Mutational analysis of a minibinder against an Hsp90 ATPase activator homologue domain

The target is the Activator of Hsp90 ATPase homologue 1/2-like C-terminal domain-containing protein from Paenibacillaceae.

Target sequence: MVTERITGQTAAAGFQIGVRKTLAATREQLWNWLLSRQGLGHWLGELDELPLESGLRYETEEGVTGEVRVVKLQEQLRLTWQPPGWLAPSTVQIRLLAAAEDKTTLSFHQEKLRDAAARERMKQRWEAAIAAAQAAVTEMNG

Starting binder sequence: MSLTPVEREVFDFLKRHRRAIFAAFNEMKAIARAAGDTRLFRIIMKGEDLFWDLLNFLDERSGDGALFDDDDQ

The two are predicted to dock like this:
């Protein structure tokens, strides 16, 4: 029997964050950066290679764990994301949305954050990841 | 490109209610997990994936600059 669960507790844990920015880059450039070791270090954590198949699990050197849910090459990643100390995983989705020729919107969308403090920390993390992506693309195009 | 009026209405509704919808999926998964019902758990997860797909479809067609406004602090 499930005890000590309160329906309101589950509803209260439903914080989310979305952060997106259009970059002067192709979907291919951003996809390759996101999955490179350098790119992974900025958004996911220290990991040699993220498995690109639904159902496979990953663990970063920092102890972030999760399961890959969706992979659409050069378009979309969705995975669960649980750093050490969190009681439950969140879900992180990254999309690469074509905005114009050689312009792509990089979009982070995360659901199932526990509280407003976690939401704010994740907002800052995704903003920093986008800034790193911008810097990398600028160097590639320079 | 843009959403039709009915697509916009559905999208706005889903965005207003998405927290409750994701919370419902979490509760259903917790119930299935506590009972050890792996088949039910998998089907609930597929339903949640389909809900993500619906949100993504509408978002992509909308052309909106931001998925969420900074609406809570």
């Amino acid at each position: 029997m499930v005890t000590e669960r309160i329906t309101g507790q589950t509803a209260a844990a439903g914080f989310q964050i979305g952060v997106r920015k259009t970059l002067a880059a192709t979907r291919e450039q951003l996809w390759n950066w996101l999955l490179s070791r350098q790119g992974l270090g900025h958004w996911l954590g220290e990991l040699d290679e993220l498995p690109l198949e639904s159902g496979l699990r990953y663990e970063t050197e920092e102890g972030v764990t999760g399961e890959v849910r969706v992979v659409k090459l050069q378009e979309q990643l969705r995975l669960t994301w649980q750093p050490p100390g969190w009681l439950a995983p969140s879900t992180v989705q990254i999309r690469l949305l074509a905005a114009a020729e050689d312009k792509t919107t990089l979009s982070f969308h995360q659901e199932k954050l526990r509280d407003a403090a976690a939401r704010e920390r994740m907002k800052q993390r995704w903003e920093a990841a986008i800034a790193a992506a911008q810097a990398a693309v600028t160097e590639m195009n320079g | 490109m843009s959403l039709t009026p009915v697509e916009r209405e559905v999208f706005d509704f889903l965005k207003r209610h998405r927290r409750a919808i994701f919370a419902a999926f979490n509760e259903m998964k917790a119930i299935a997990r506590a009972a050890g019902d792996t088949r039910l758990f998998r089907i609930i997860m597929k339903g949640e994936d389909l809900f993500w797909d619906l949100l993504n479809f509408l978002d992509e067609r909308s052309g909106d600059g931001a998925l969420f406004d900074d609406d809570d602090q």

All structures and binding effects described here are computed, not measured.

The starting binder serves as the template for a variant combining E48D and N56Q in helix 2. E48 forms a salt bridge with target K112, and N56 hydrogen bonds to target Q93 and R95. Predicted binding is much weaker, and the variant cannot be placed reliably on the target. Each mutation keeps its functional group but changes its reach by one carbon, so spacing may matter at one or both sites.

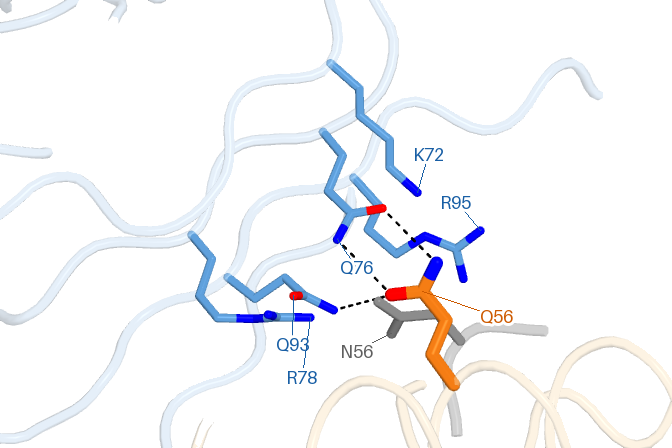
N56Q is shown near target Q93 and R95, with the old side chain gray, the new one orange and target residues blue. Each close-up shows one of several predicted models, with close polar atoms joined by dashes; the discussion ignores those that don't recur across predictions.

The next variant pairs R19Y in helix 1 with D49R in helix 2. R19 hydrogen bonds to target Q16 and the G14 backbone, while D49 forms salt bridges with target R69 and R78. The calculation strongly disfavors the pair and yields no dependable complex. An arginine at 49 would face two positive side chains, making repulsion a plausible cause, although the tyrosine may contribute.

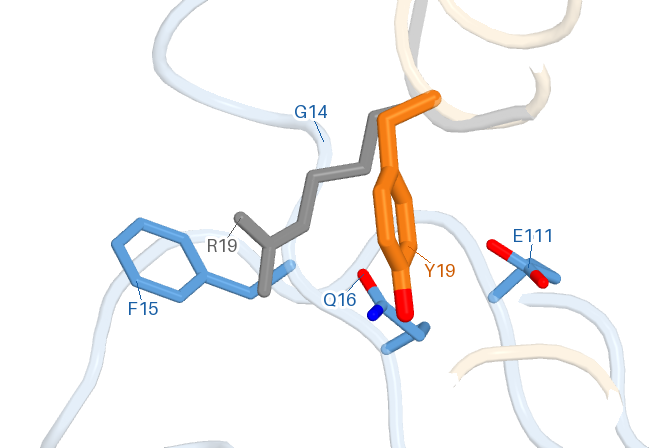
R19Y is shown near target G14 and Q16, with the variant overlaid on the template's pose.

A30E and W52T alter a helix 1 residue with no persistent target contact and a helix 2 tryptophan that lies across target R78, T91, Q93, H109 and E111. The combination is expected to reduce affinity. E30 stays off the interface, T52 reaches only R78, and the binder shifts, losing the contacts of its D64 with target R20 and its F68 with target Q16. Threonine is probably too small to cover this stretch of the target's strands.

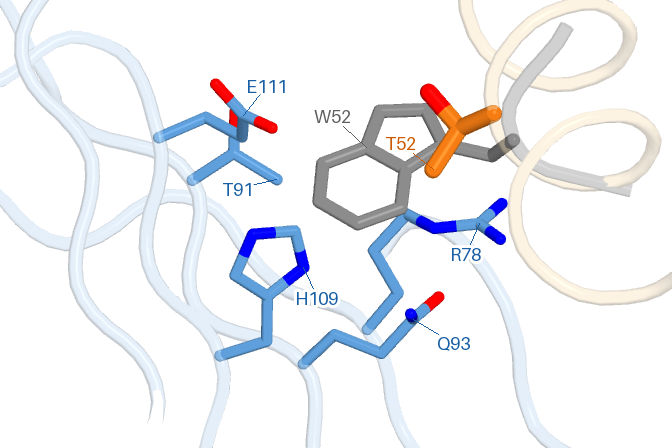
W52T is shown with target R78, T91, Q93, H109 and E111.

D49P and D70M replace two aspartates, the first paired with target R69 and R78 and the second, in the binder's C-terminal loop, with target R119 and K123. Together they are predicted to be very harmful, leaving the binding mode unresolved. Both remove charge complementarity, and proline may also distort helix 2.

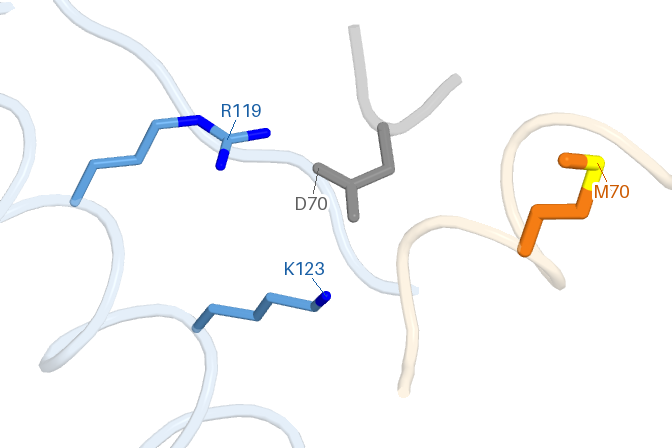
D70M is shown near target R119 and K123, with the variant overlaid on the template's pose.

Another variant carries N56L and L67I. N56 supplies hydrogen bonds to target Q93 and R95, and loop residue L67 rests against target H109. Predicted binding is far weaker, with no trustworthy placement of the binder. Leucine cannot replace the amide's hydrogen bonds, and since the variant with the longer glutamine also fares poorly, position 56 may need both polarity and short reach. Neither variant isolates that effect.

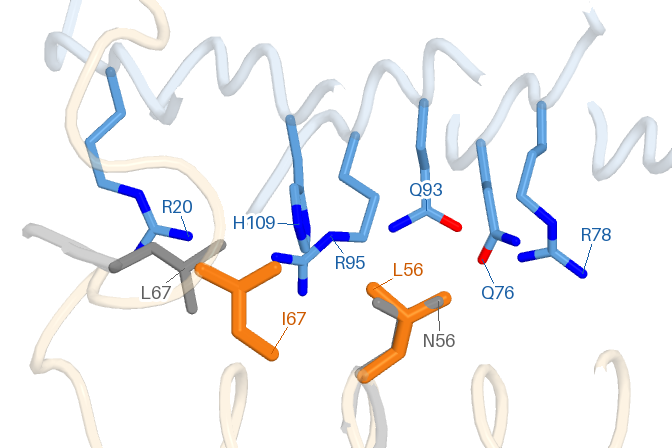
N56L and L67I are shown near target Q93, R95 and H109, with the variant overlaid on the template's pose.

H17N in helix 1 and L55K in helix 2 change residues that have no regular contact with the target. This variant is favored by the calculation and becomes the template. N17 remains uninvolved, whereas K55 forms a salt bridge with target E111. Binder R18 gains contact with E111 and a hydrogen bond to the target G14 backbone, and the L67 backbone bonds to target Q16, while some contacts with target K112, R20 and H109 lapse. Pairing a lysine with an acidic residue on this largely basic surface is the likeliest benefit, though H17N may share the credit.

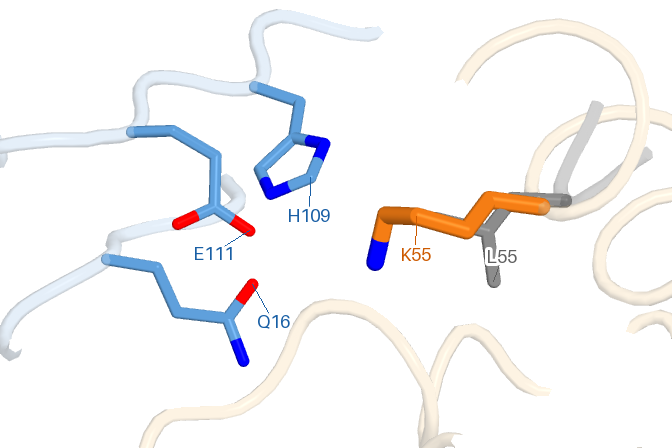
L55K is shown with target Q16, H109 and E111.

In this template, R19 lies against target A13 and G14, and D53 in helix 2 grazes target R78. Introducing R19L and D53S is expected to reduce affinity sharply, and no reliable complex emerges. These modest contacts do not readily explain so large an effect. Position 19 may need a long, basic side chain, or the charge of D53 may matter near R78.

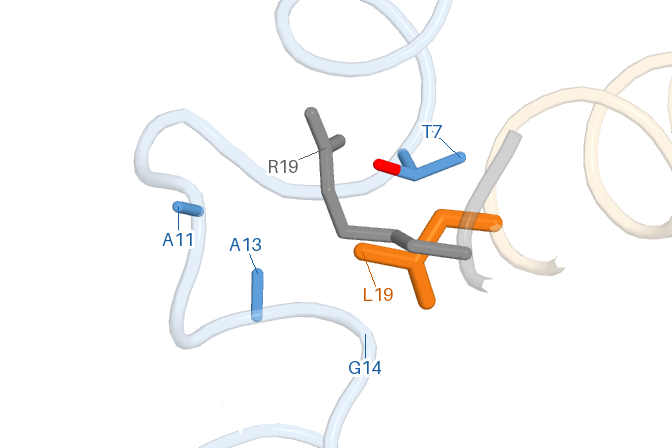
R19L is shown near target A13 and G14.

D59S and E60K alter neighboring acids in helix 2. D59 forms salt bridges with target R20 and R95, while E60 pairs with R95 and touches L97. The pair is strongly disfavored by the calculation, which leaves the binder's position uncertain. Removing one negative charge and reversing the other probably turns attraction to these arginines into repulsion.

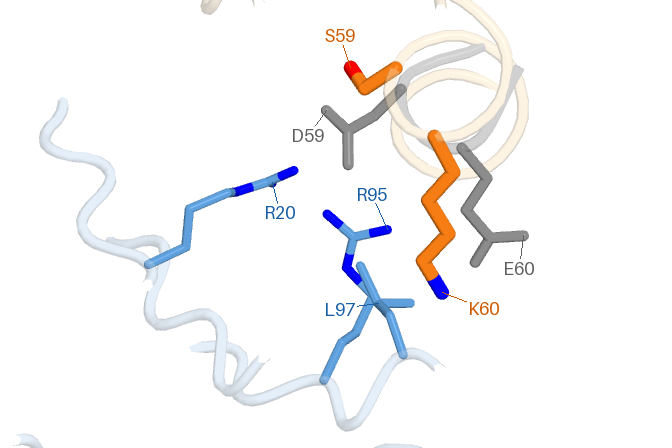
D59S and E60K are shown near target R20, R95 and L97, with the variant overlaid on the template's pose.

The following variant combines R18H and W52S. R18 in helix 1 pairs with target E111, lies against Q16 and bonds to the G14 backbone, and W52 covers target R78, T91, Q93 and E111. Predicted binding is weaker. H18 only brushes Q16, S52 only brushes R78, and binder N26 loses its hydrogen bond to target K112. Both replacements appear too short for their sites, which agrees with the earlier result for threonine at 52.

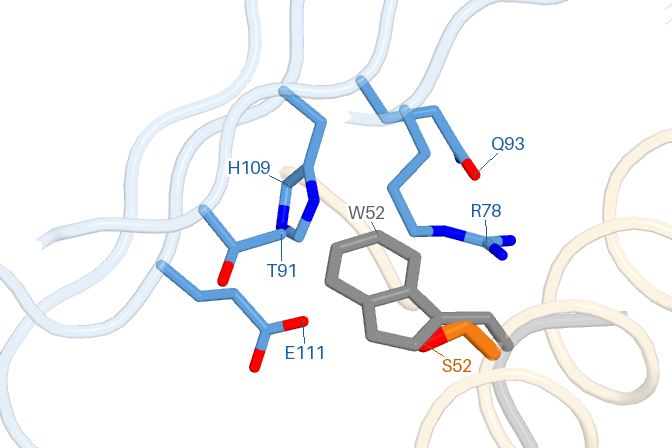
W52S is shown with target R78, T91, Q93, H109 and E111.

R19K and M45V modify the arginine beside target A13 and G14 and a helix 2 methionine that leans on target R69. The mutations are predicted to be harmless but bring no clear gain, so the template is kept. K19 still touches G14 and V45 still touches R69. Binder R42 gains a salt bridge with target E67, but binder D49 loses its bridge to R69 and binder K29 approaches that like charge. These changes may cancel. Unlike tyrosine or leucine, lysine preserves a flexible positive side chain at 19, which may explain its tolerance.

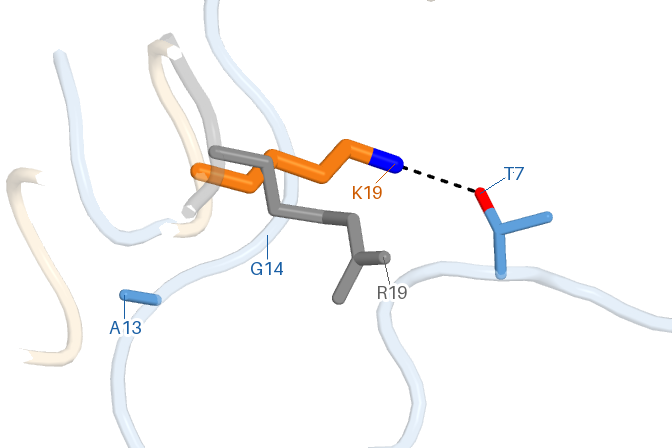
R19K is shown near target T7, A13 and G14.

G65E and F68D both fall in the C-terminal loop. G65 is in marginal contact with target R20, whereas F68 makes a backbone-to-backbone hydrogen bond with target G18 and sets its ring against H109. The calculation disfavors this variant. E65 gains no salt bridge with R20, D68 barely reaches G18, and the binder L67 backbone releases target Q16. The ring may be what holds the loop in position for backbone pairing.

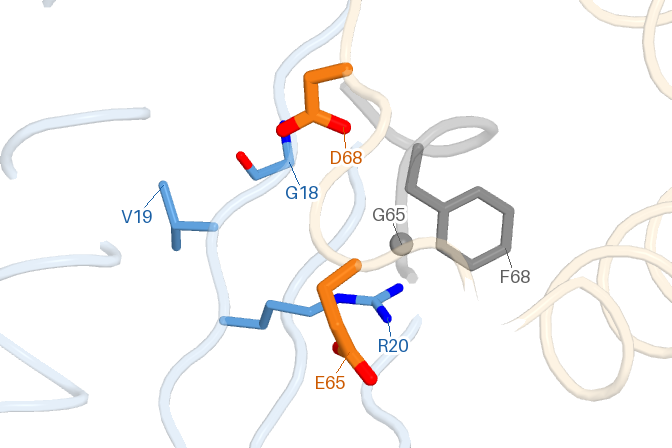
F68D and G65E are shown near target G18 and R20, with the old binder overlaid on the new pose.

A30S and F68V revisit the noncontacting alanine of helix 1 and the phenylalanine at target G18 and H109. They are expected to reduce affinity. S30 makes no lasting contact, and V68 touches both target residues but lacks the backbone hydrogen bond. Binder N26 gains contact with target K112, while binder D70 loses contact with target Q16. Together with the aspartate result, this suggests that position 68 needs a large ring and that hydrophobicity alone is insufficient.

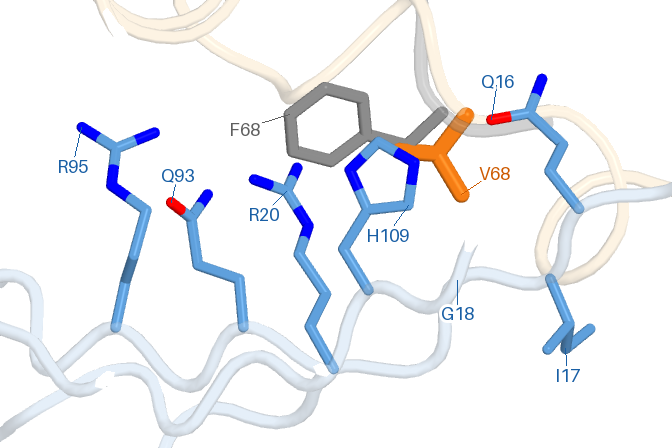
F68V is shown with target Q16, G18 and H109.

E27N and L67F change a helix 1 glutamate that pairs with target R5 and the loop leucine whose backbone bonds to target Q16. The combination is predicted to be harmful. N27 disengages, F67 retains only slight contact with Q16, and binder D70 also moves off Q16. The lost salt bridge and a loosened loop are both plausible causes.

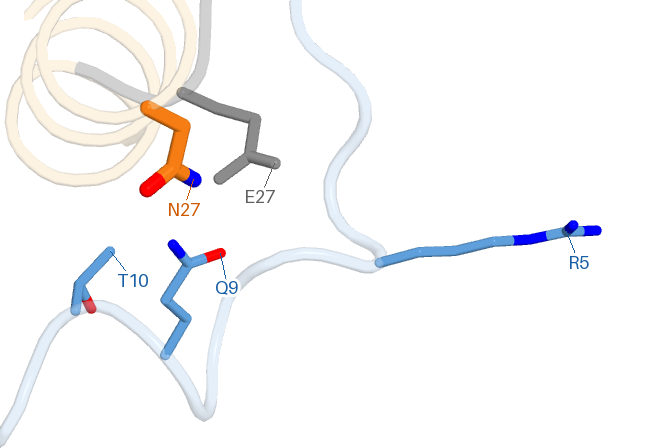
E27N is shown near target R5, Q9 and T10.

W52F and D69T replace the tryptophan over target R78, T91, Q93 and E111 and a loop aspartate that skims target Q16. Predicted binding is stronger, and this variant becomes the template. F52 keeps contact with R78, T91 and E111, and the T69 backbone hydrogen bonds to Q16. Binder D72 gains a salt bridge with target R119, although binder D70 no longer lies against Q16. A smaller aromatic ring appears sufficient at 52, and threonine may seat the loop better, but the two effects cannot be separated.

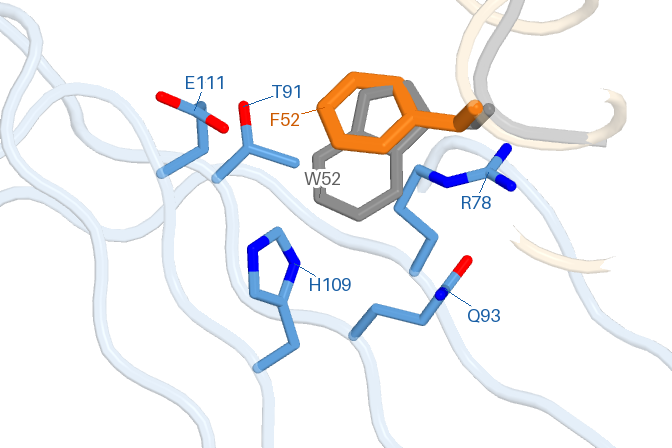
W52F is shown with target R78, T91, Q93, H109 and E111.

K55H and D59Y act on helix 2, where K55 pairs with target E111 and D59 with target R20 and R95. The variant is disfavored by the calculation. H55 has no stable partner, and Y59 only grazes R20. Binder E60 picks up a salt bridge to R20, but binder L67 and F68 lose their backbone bonds to target Q16 and G18. Largely neutral rings seem poor substitutes for these charges, with effects that spread to the loop.

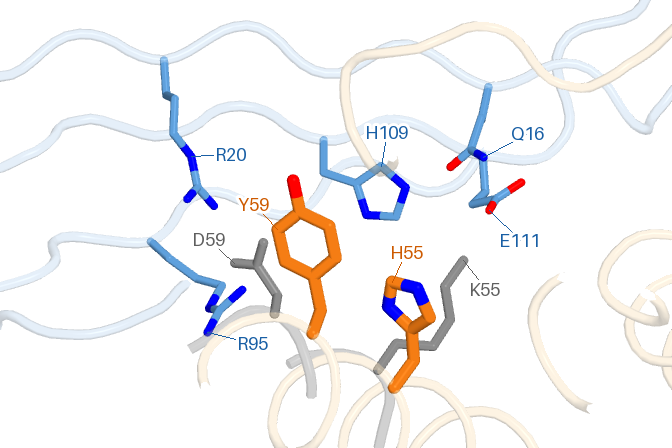
D59Y and K55H are shown with target R20, R95 and E111.

E48D and F52W shorten the glutamate paired with target K112 and restore tryptophan in place of the ring on target R78, T91 and E111. They are expected to reduce affinity substantially. D48 keeps its salt bridge and W52 adds contact with target Q93 and H109, while binder R19 loses its hydrogen bond to the target G14 backbone. The contacts do not account for the size of the loss. Earlier templates accommodate tryptophan and both variants containing E48D fare very poorly, which casts suspicion on the shorter acid without proving it responsible.

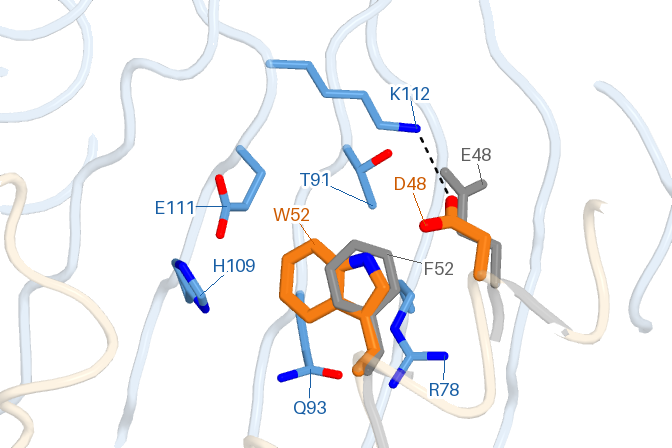
F52W and E48D are shown with target R78, T91, E111 and K112.

The best design overall carries H17N, L55K, W52F and D69T. Its predicted binding is much stronger than that of the starting binder, and its interface is modelled with confidence.

Final binder sequence: MSLTPVEREVFDFLKRNRRAIFAAFNEMKAIARAAGDTRLFRIIMKGEDLFFDLKNFLDERSGDGALFTDDDQ

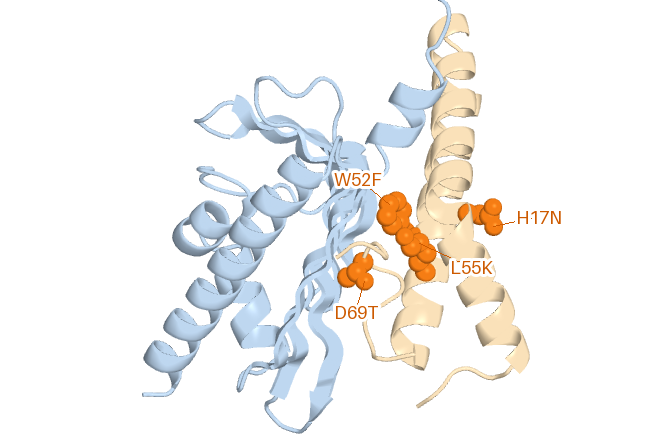
The final complex is shown with the target pale blue, the binder pale orange and the side chains that differ from the start as orange spheres.

For this target, the predictions favor an aromatic residue at binder position 52, covering target R78, T91 and E111, surrounded by matched charges. Binder E48 faces target K112, D49 and D53 serve the R69/R78 patch, and D59 and E60 serve the R20/R95 patch. Binder R18 and K55 pair with target E111. A long basic residue suits position 19 beside target G14, and asparagine suits 56 beside target Q93 and R95. In the loop, the predictions favor L67, F68 and T69, whose backbones bond to target Q16 and G18, followed by acids near target R119.

Because all mutations are tested in pairs, these preferences remain inferences. The calculations argue against small residues at 52 or 68, proline in helix 2, and neutralizing or reversing the acids that face the target's arginines. They also advise caution with apparently conservative changes of length at binder positions 48 and 56.